# Design review: a nanobody against a DUF1080 protein

The target was a DUF1080 domain-containing protein from Bacteroidales: MKKTIGIMTLALATTMVTYAQSFKETFDANSLEWTECAYESNSGTAIIDGGKMTIISKGENKGLGIALTALSGVATKVGANTFFETHCYAPLDVQKPFKIRTHVNIQKLASDRTTGLVFNYKDGGNFYCFNFNNEMVRFERHVDGAVVGVIQQGVIWKDKKKVDQEWELISDGQVLTFIVDGIQILKVRYMPLEYTGFGYYTFGKQELAVDDVEFIQL

The starting binder was a 124-residue nanobody: EVQLLESGGGEVQPGGSLRLSCAASGFTFSDYDMSWYRQAPGKQREWVSTISSDGSLFYAESVKGRFTISRDNAKNTLYLQMSSLRAEDTAVYYCARHEGGGFFILIYETFLVWGQGTLVTVKP

Computed backbone of the complex, before any changes:
């Protein structure tokens, strides 16, 4: 599959002109070859249809007395039912500045479900994520099935019914910034990015609808 | 110049009540979300309560039902009515102004303006 090249401006003899390239996945088709789509697993399914990608996470509706990463700085990955791994390969050089913008419907803000972005994805045990629920926003670094770094902040949602949202992930070469509806909610010191795998984080039973995602090389 | 000045702290018995005040100046008070935080000796500063510019109220679980946040925009003053006080409520209480807009508030971000704090001591 060929990627669509964004806007390119030719350089003039007397000026240096920088250009931005972008690719927008609208889900009119599976343009970025998102993996695990239309496959039902124990953790859920993802369906691209009607100009959106719908992720249905089966999750766990019961308390599991599990040891979470925040308790020890190390976590065990909870079985496939608590993490959904549909992903694409972002058309970006992740070692240069970039922006990812996406429009999503999170269905509900609650303490028993967490949603967000997965990036620098190698496999189900090796990735970064930004995620949040009704009380916390988190950055997590996953290495070989364990969470080896967590940065988090408390968040108050003034309107818990605001479920149609715009998310942005910005890398400026020194800092990774997660933005919801134009407001920065978590900022972390730059972690080296190696992989272009990108997707959506889910924990707990939920439905996440993705209208589009845009990858912008800065 | 933005300034926040807390008052109303003191010593109380367990089960007692206090009302804290925070006088604000140097900005349009009614436009901003405002919070109370507290810091016990040797502990991290923790969030207590927030009142948004539109009047929505938010409380930490540990104080819900016992504390009431309010504001008087005509007097540029933030209040915290504390009741059913416990020994674990002993702390320096701080008034804070948030920088954020939109539909959510970051609890533990760095703010540019804090008050000086007022000490609340609940006797053992």
């Amino acid at each position: 599959m060929k990627k669509t090249i964004g806007i390119m401006t030719l350089a003039l003899a007397t000026t240096m002109v920088t250009y931005a390239q972008s690719f927008k996945e609208t889900f009119d088709a599976n343009s970025l070859e998102w993996t695990e789509c239309a496959y039902e697993s124990n953790s859920g399914t993802a369906i691209i249809d009607g100009g959106k990608m719908t992720i249905i996470s089966k999750g766990e509706n019961k308390g599991l007395g599990i040891a979470l990463t925040a308790l020890s700085g190390v976590a065990t990955k909870v079985g496939a039912n608590t993490f959904f791994e549909t992903h694409c390969y972002a058309p970006l050089d992740v070692q240069k500045p970039f922006k990812i913008r996406t429009h999503v419907n999170i269905q509900k803000l609650a303490s028993d479900r967490t949603t967000g972005l997965v990036f620098n994805y190698k496999d189900g045990g090796n990735f970064y994520c930004f995620n949040f629920n009704n009380e916390m926003v988190r950055f997590e670094r996953h290495v070989d099935g364990a969470v080896v770094g967590v940065i988090q902040q408390g968040v108050i949602w003034k309107d818990k019914k605001k479920v149609d949202q715009e998310w942005e992930l910005i890398s400026d070469g020194q800092v990774l910034t997660f933005i919801v509806d134009g407001i920065q909610i978590l900022k972390v010191r730059y972690m080296p990015l190696e992989y272009t795998g990108f997707g959506y984080y889910t924990f707990g039973k939920q439905e996440l609808a993705v209208d589009d995602v845009e990858f912008i090389q800065l | 110049e933005v300034q926040l000045l807390e008052s109303g702290g003191g010593e109380v018995q367990p089960g007692g009540s206090l009302r804290l005040s925070c006088a604000a100046s140097g900005f349009t008070f009614s436009d901003y979300d405002m919070s109370w935080y507290r810091q016990a000796p040797g502990k991290q500063r923790e969030w207590v309560s927030t009142i948004s510019s539109d009047g929505s109220l938010f409380y930490a679980e540990s104080v819900k039902g016992r504390f009431t946040i309010s504001r008087d925009n005509a007097k540029n003053t933030l209040y915290l009515q504390m009741s059913s006080l416990r020994a674990e409520d002993t702390a320096v209480y701080y008034c804070a102004r948030h920088e954020g807009g939109g539909f959510f508030i970051l609890i533990y971000e760095t703010f540019l303006v804090w008050g000086q704090g007022t000490l609340v001591t609940v006797k053992p």

The site comprised the target's strand residues Gln153 to Trp157, Val163 to Gln165, Val180 and Ile183 to Ile185, plus loop residues Lys158, Asp159 and Asp181. Numbering runs sequentially along each chain, without an antibody scheme. All structures and effects described here are model predictions, untested by experiment.

## Round 1: Y108F

Y108F, in CDR3, was predicted to strengthen binding greatly and became the current lead. The starting nanobody could not be placed reliably, whereas this variant docked with Phe108 making a backbone hydrogen bond to target Gln153. That bond does not explain why removing a hydroxyl mattered so much.

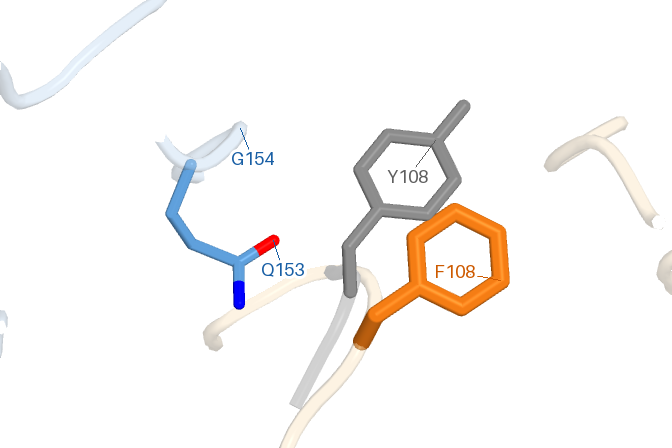
Y108F beside target Gln153 and Gly154, with the old side chain gray, the new one orange and target residues blue. Each close-up shows one of several predicted models, with close polar atoms joined by dashes; only those that persist from model to model count as bonds in the text.

## Round 2: F58Y and F103R

Together, F58Y in CDR2 and F103R in CDR3 were predicted to boost binding, and both were kept. Either ring at 58 lay against target Ile156, though binder Trp47 lost its contact there. Phe103 had rested on target Lys162 and Asp181. Arg103 kept the backbone bond to target Lys158, adding a salt bridge with Asp181 and a hydrogen bond to the Asp164 backbone. Charge pairing plausibly helped, but neither mutation was tried alone.

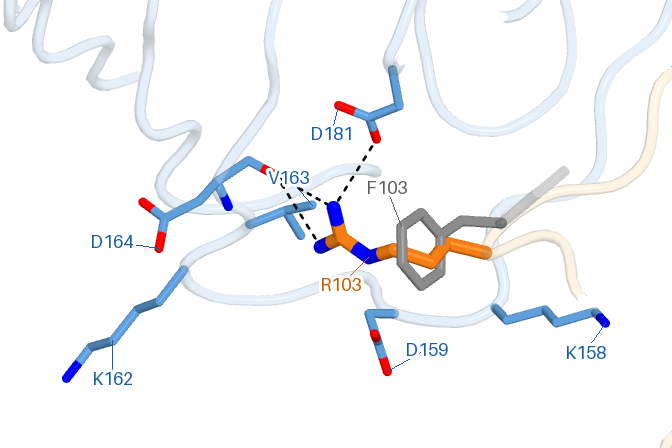
F103R among target Lys158, Lys162, Asp164 and Asp181.

## Round 3: G100D

The CDR3 mutation G100D was predicted to be harmless, but brought no gain and was not kept. Neither glycine nor aspartate made lasting contact with the target.

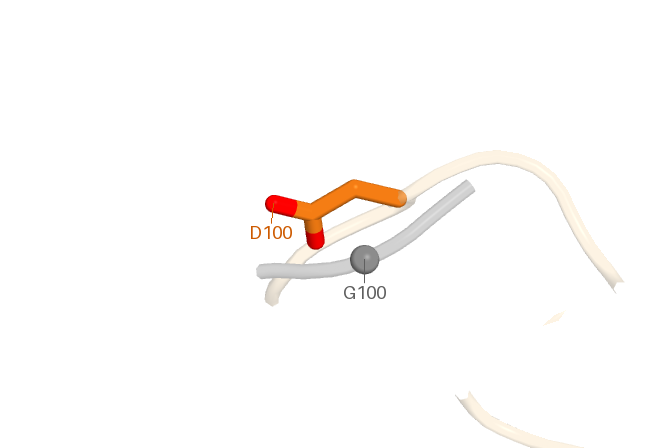
G100D, with no target residue near enough to draw.

## Round 4: R103P and L106G

Pairing R103P with L106G in CDR3 was predicted to be very harmful, leaving no dependable binding pose. In the current lead, Arg103 bonded to target Lys158, Asp164 and Asp181, while Leu106 covered target Gln153, Val155 and Ile185. Proline lacks both the charge and a backbone NH, and glycine has no side chain to pack, so either could have been responsible.

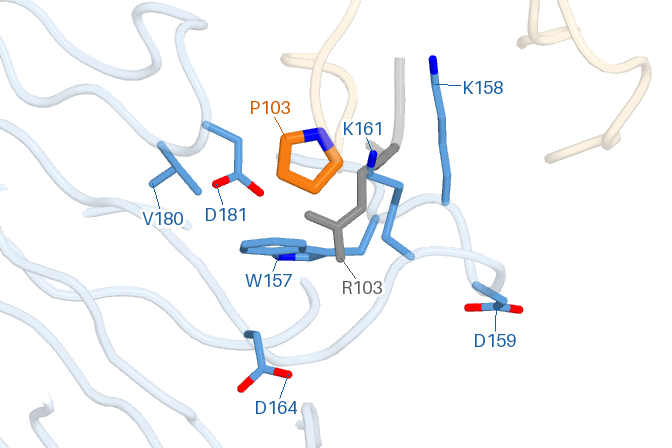
R103P near target Lys158, Asp164 and Asp181.

## Round 5: F108L

F108L was predicted to weaken binding, so Phe108 stayed. Leucine preserved the backbone hydrogen bond to target Gln153. The position may prefer an aromatic ring, although the contacts did not show why.

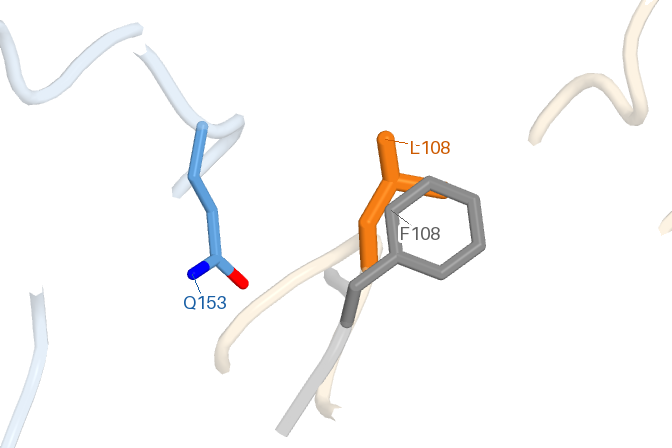
F108L beside target Gln153.

## Round 6: G101K

Predicted binding was essentially unchanged by G101K in CDR3, and the current lead stood. Neither residue steadily touched the target. Binder Trp47 regained its contact with target Ile156, to no evident benefit.

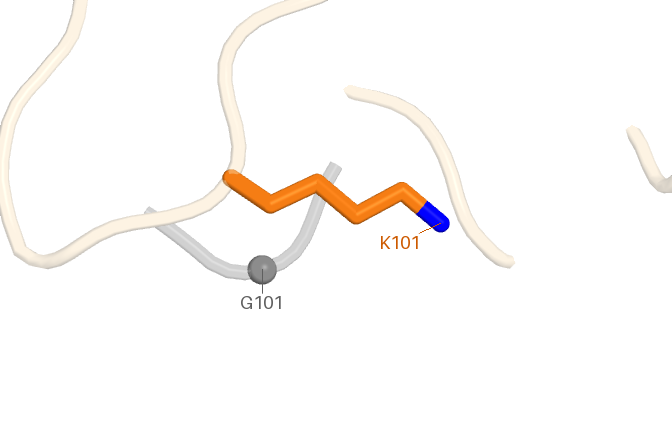
G101K, with no target residue within drawing range.

## Round 7: Y58V

Y58V was predicted to diminish binding sharply and was dropped. Tyr58 had leaned on target Ile156, and with valine the nanobody had no reliable placement. The short, branched side chain probably could not reach a surface that both phenylalanine and tyrosine had covered.

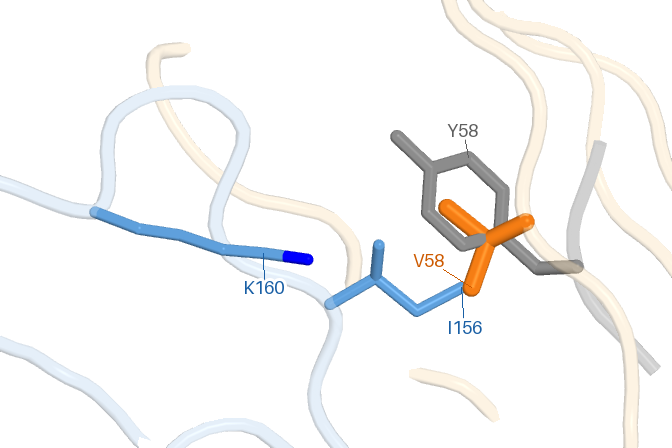
Y58V near target Ile156 and Lys160.

## Round 8: D33R and T50Y

D33R in CDR1 with T50Y in CDR2 was predicted to weaken binding severely, and no convincing complex emerged. Asp33 had formed a salt bridge with target Lys158, and Thr50 had packed against target Ile156. Arginine may have repelled the lysine, or tyrosine may have crowded the isoleucine. Neither was kept.

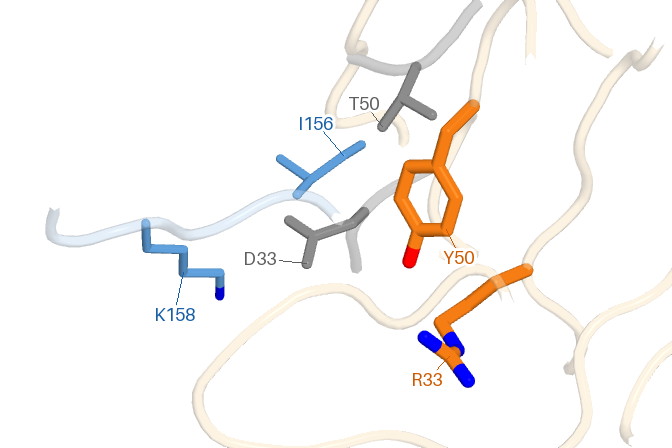
T50Y and D33R with target Ile156 and Lys158.

## Round 9: L106F

L106F was predicted to be very harmful and was set aside. Leu106 had fitted against target Gln153, Val155 and Ile185, but the variant could not be docked with confidence. Since phenylalanine is also hydrophobic, its size or flat shape was the likelier problem.

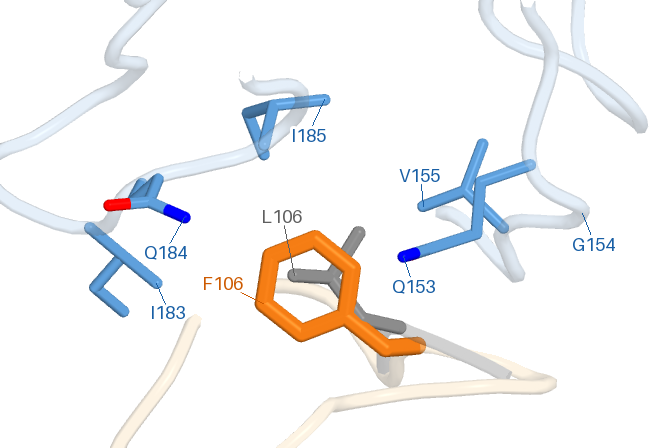
L106F beside target Gln153, Val155 and Ile185.

## Round 10: G100D and G101K

Combined, G100D and G101K were predicted to be helpful, and both entered the current lead. Neither glycine had held a contact. Asp100 now packed against target Ile183, while Lys101 still had no steady partner. Each mutation had been neutral alone, so the gain apparently needed both, perhaps because replacing two flexible glycines settled the loop.

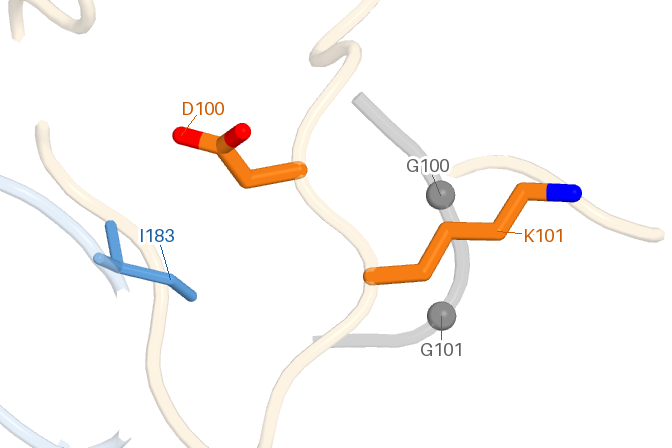
G100D and G101K near target Ile183, with the old binder laid onto the new pose.

## Round 11: H98G and I105F

The CDR3 pair H98G and I105F was predicted to diminish binding greatly and was discarded. Position 105 kept its backbone bond with target Ile156, but its packing shifted from Lys158 to Ile156. Binder Thr50 and Asp100 lost their contacts with target Ile156 and Ile183, respectively. Position 98 had no stable target contact either way. The ring may have displaced Thr50, or glycine may have loosened the loop.

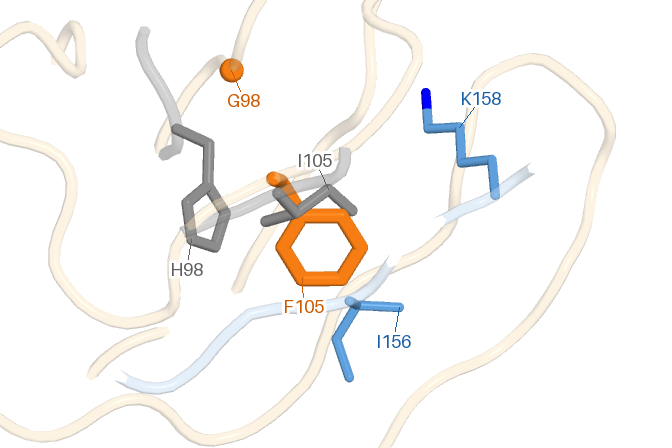
I105F and H98G with target Ile156 and Lys158.

## Round 12: F108Y

The reversion F108Y was predicted to weaken binding, so phenylalanine remained. The backbone bond to target Gln153 persisted, leaving the loss unexplained by contacts. With rounds 1 and 5, this suggested a preference for an aromatic ring without a polar tip.

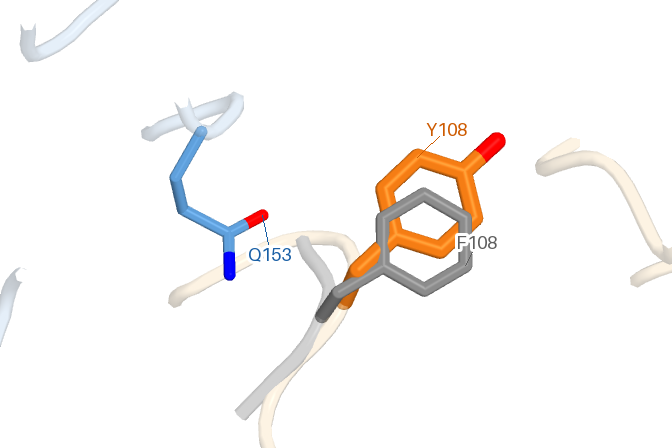
F108Y next to target Gln153.

## Round 13: F104N

F104N, in CDR3, was predicted to be highly harmful and was not adopted. Phe104 had sat on a hydrophobic patch formed by target Val155, Trp157, Val180, Ile183 and Ile185. With asparagine the pose became uncertain, probably because a small polar amide covers such a surface poorly.

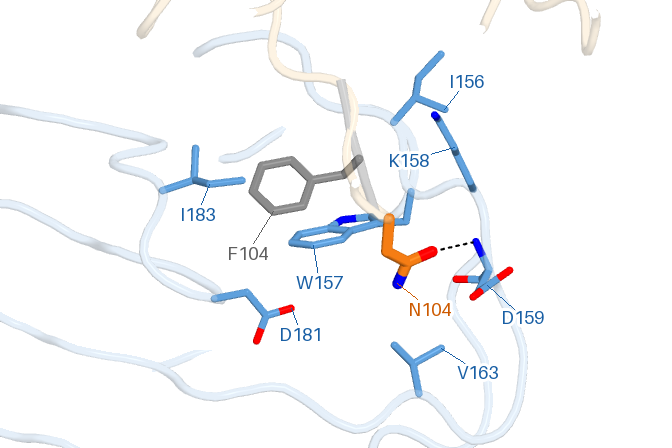
F104N near target Ile156, Trp157 and Ile183.

## Round 14: R103K and I105N

R103K with I105N was predicted to weaken binding drastically, and neither was retained. The variant had no trustworthy pose. Lysine kept the charge but may not have bridged target Asp181 and Asp164 as arginine's broader head had. Asparagine may have given up the packing of Ile105 against target Lys158. Their effects could not be separated.

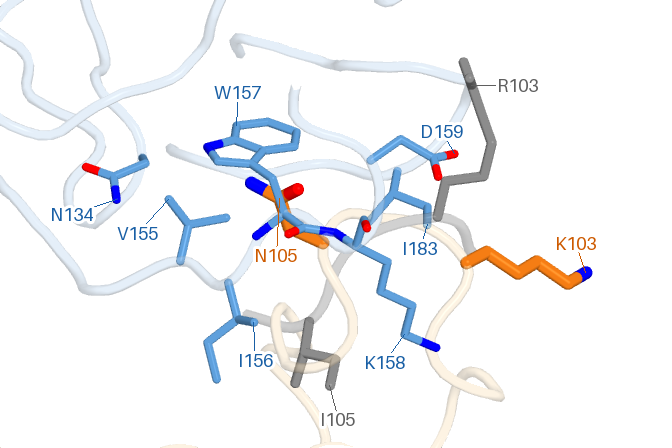
R103K and I105N near target Ile156, Trp157 and Lys158, with the variant laid onto the earlier design's pose.

## Round 15: Y58F and F104Y

Y58F and F104Y together were predicted to diminish binding substantially, leaving the current lead in place. Phe58 still touched target Ile156, as binder Ile105's packing now did too. Tyr104 stayed on the hydrophobic patch and added hydrogen bonds to the target backbone at Val180 and Ile183, while binder Asp100 lost contact with Ile183. Burying a hydroxyl may have cost more than those bonds repaid, though Y58F could also have contributed.

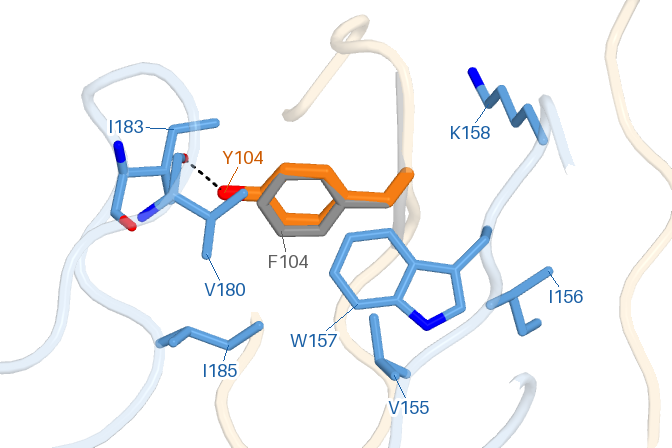
F104Y among target Val155, Trp157, Val180, Ile183 and Ile185.

## Round 16: I105L and L106D

I105L plus L106D was predicted to be very harmful, gave no credible pose and was dropped. Ile105 had paired with the backbone of target Ile156 and packed against Lys158. Leucine was a conservative replacement there, so the likelier cause was the charge of Asp106 where leucine had met target Val155 and Ile185, although neither mutation was isolated.

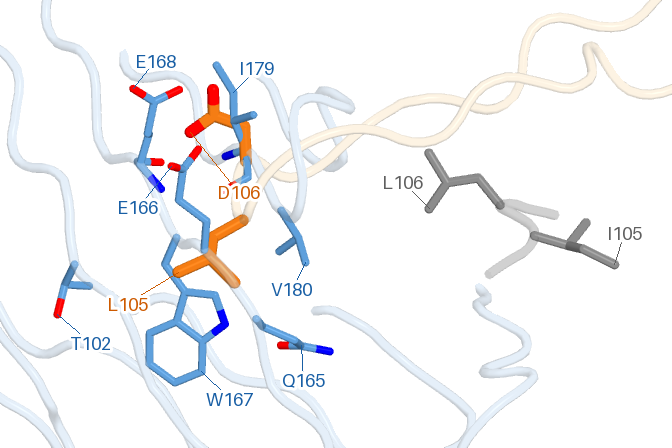
L106D and I105L with target Gln165, Trp167 and Val180, the variant laid onto the earlier design's pose.

## What the target wants

The best design came from round 10. It carried F58Y, G100D, G101K, F103R and Y108F, and was predicted to bind far more strongly than the start.

Its sequence: EVQLLESGGGEVQPGGSLRLSCAASGFTFSDYDMSWYRQAPGKQREWVSTISSDGSLYYAESVKGRFTISRDNAKNTLYLQMSSLRAEDTAVYYCARHEDKGRFILIFETFLVWGQGTLVTVKP

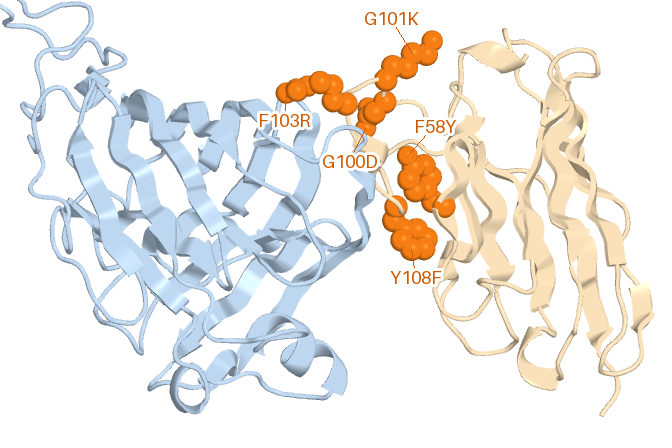
The final complex, with the target pale blue, the binder pale orange and side chains that differ from the start as orange spheres.

The predictions favor a CDR3 that runs along the target's strand, with binder Arg103, Ile105 and Ile107 bonding backbone to backbone with target Lys158, Ile156 and Gly154. Binder Phe104 and Leu106 supply the nonpolar cover for the patch around target Val155 and Ile185. Beside target Ile156, the predictions favor an aromatic ring at binder position 58, with Thr50 alongside. Two salt bridges complete the site, joining binder Asp33 to target Lys158 and binder Arg103 to target Asp181. The binder's Phe108, and Asp100 paired with Lys101, are also favored, for less visible reasons.

Single mutations argue against valine at 58, asparagine at 104, phenylalanine at 106, and leucine or tyrosine at 108. Paired mutations warn, less specifically, against reversing the charge at 33, enlarging 50, putting glycine at 98, replacing Arg103 or Ile105, adding a hydroxyl at 104, and placing glycine or an acid at 106.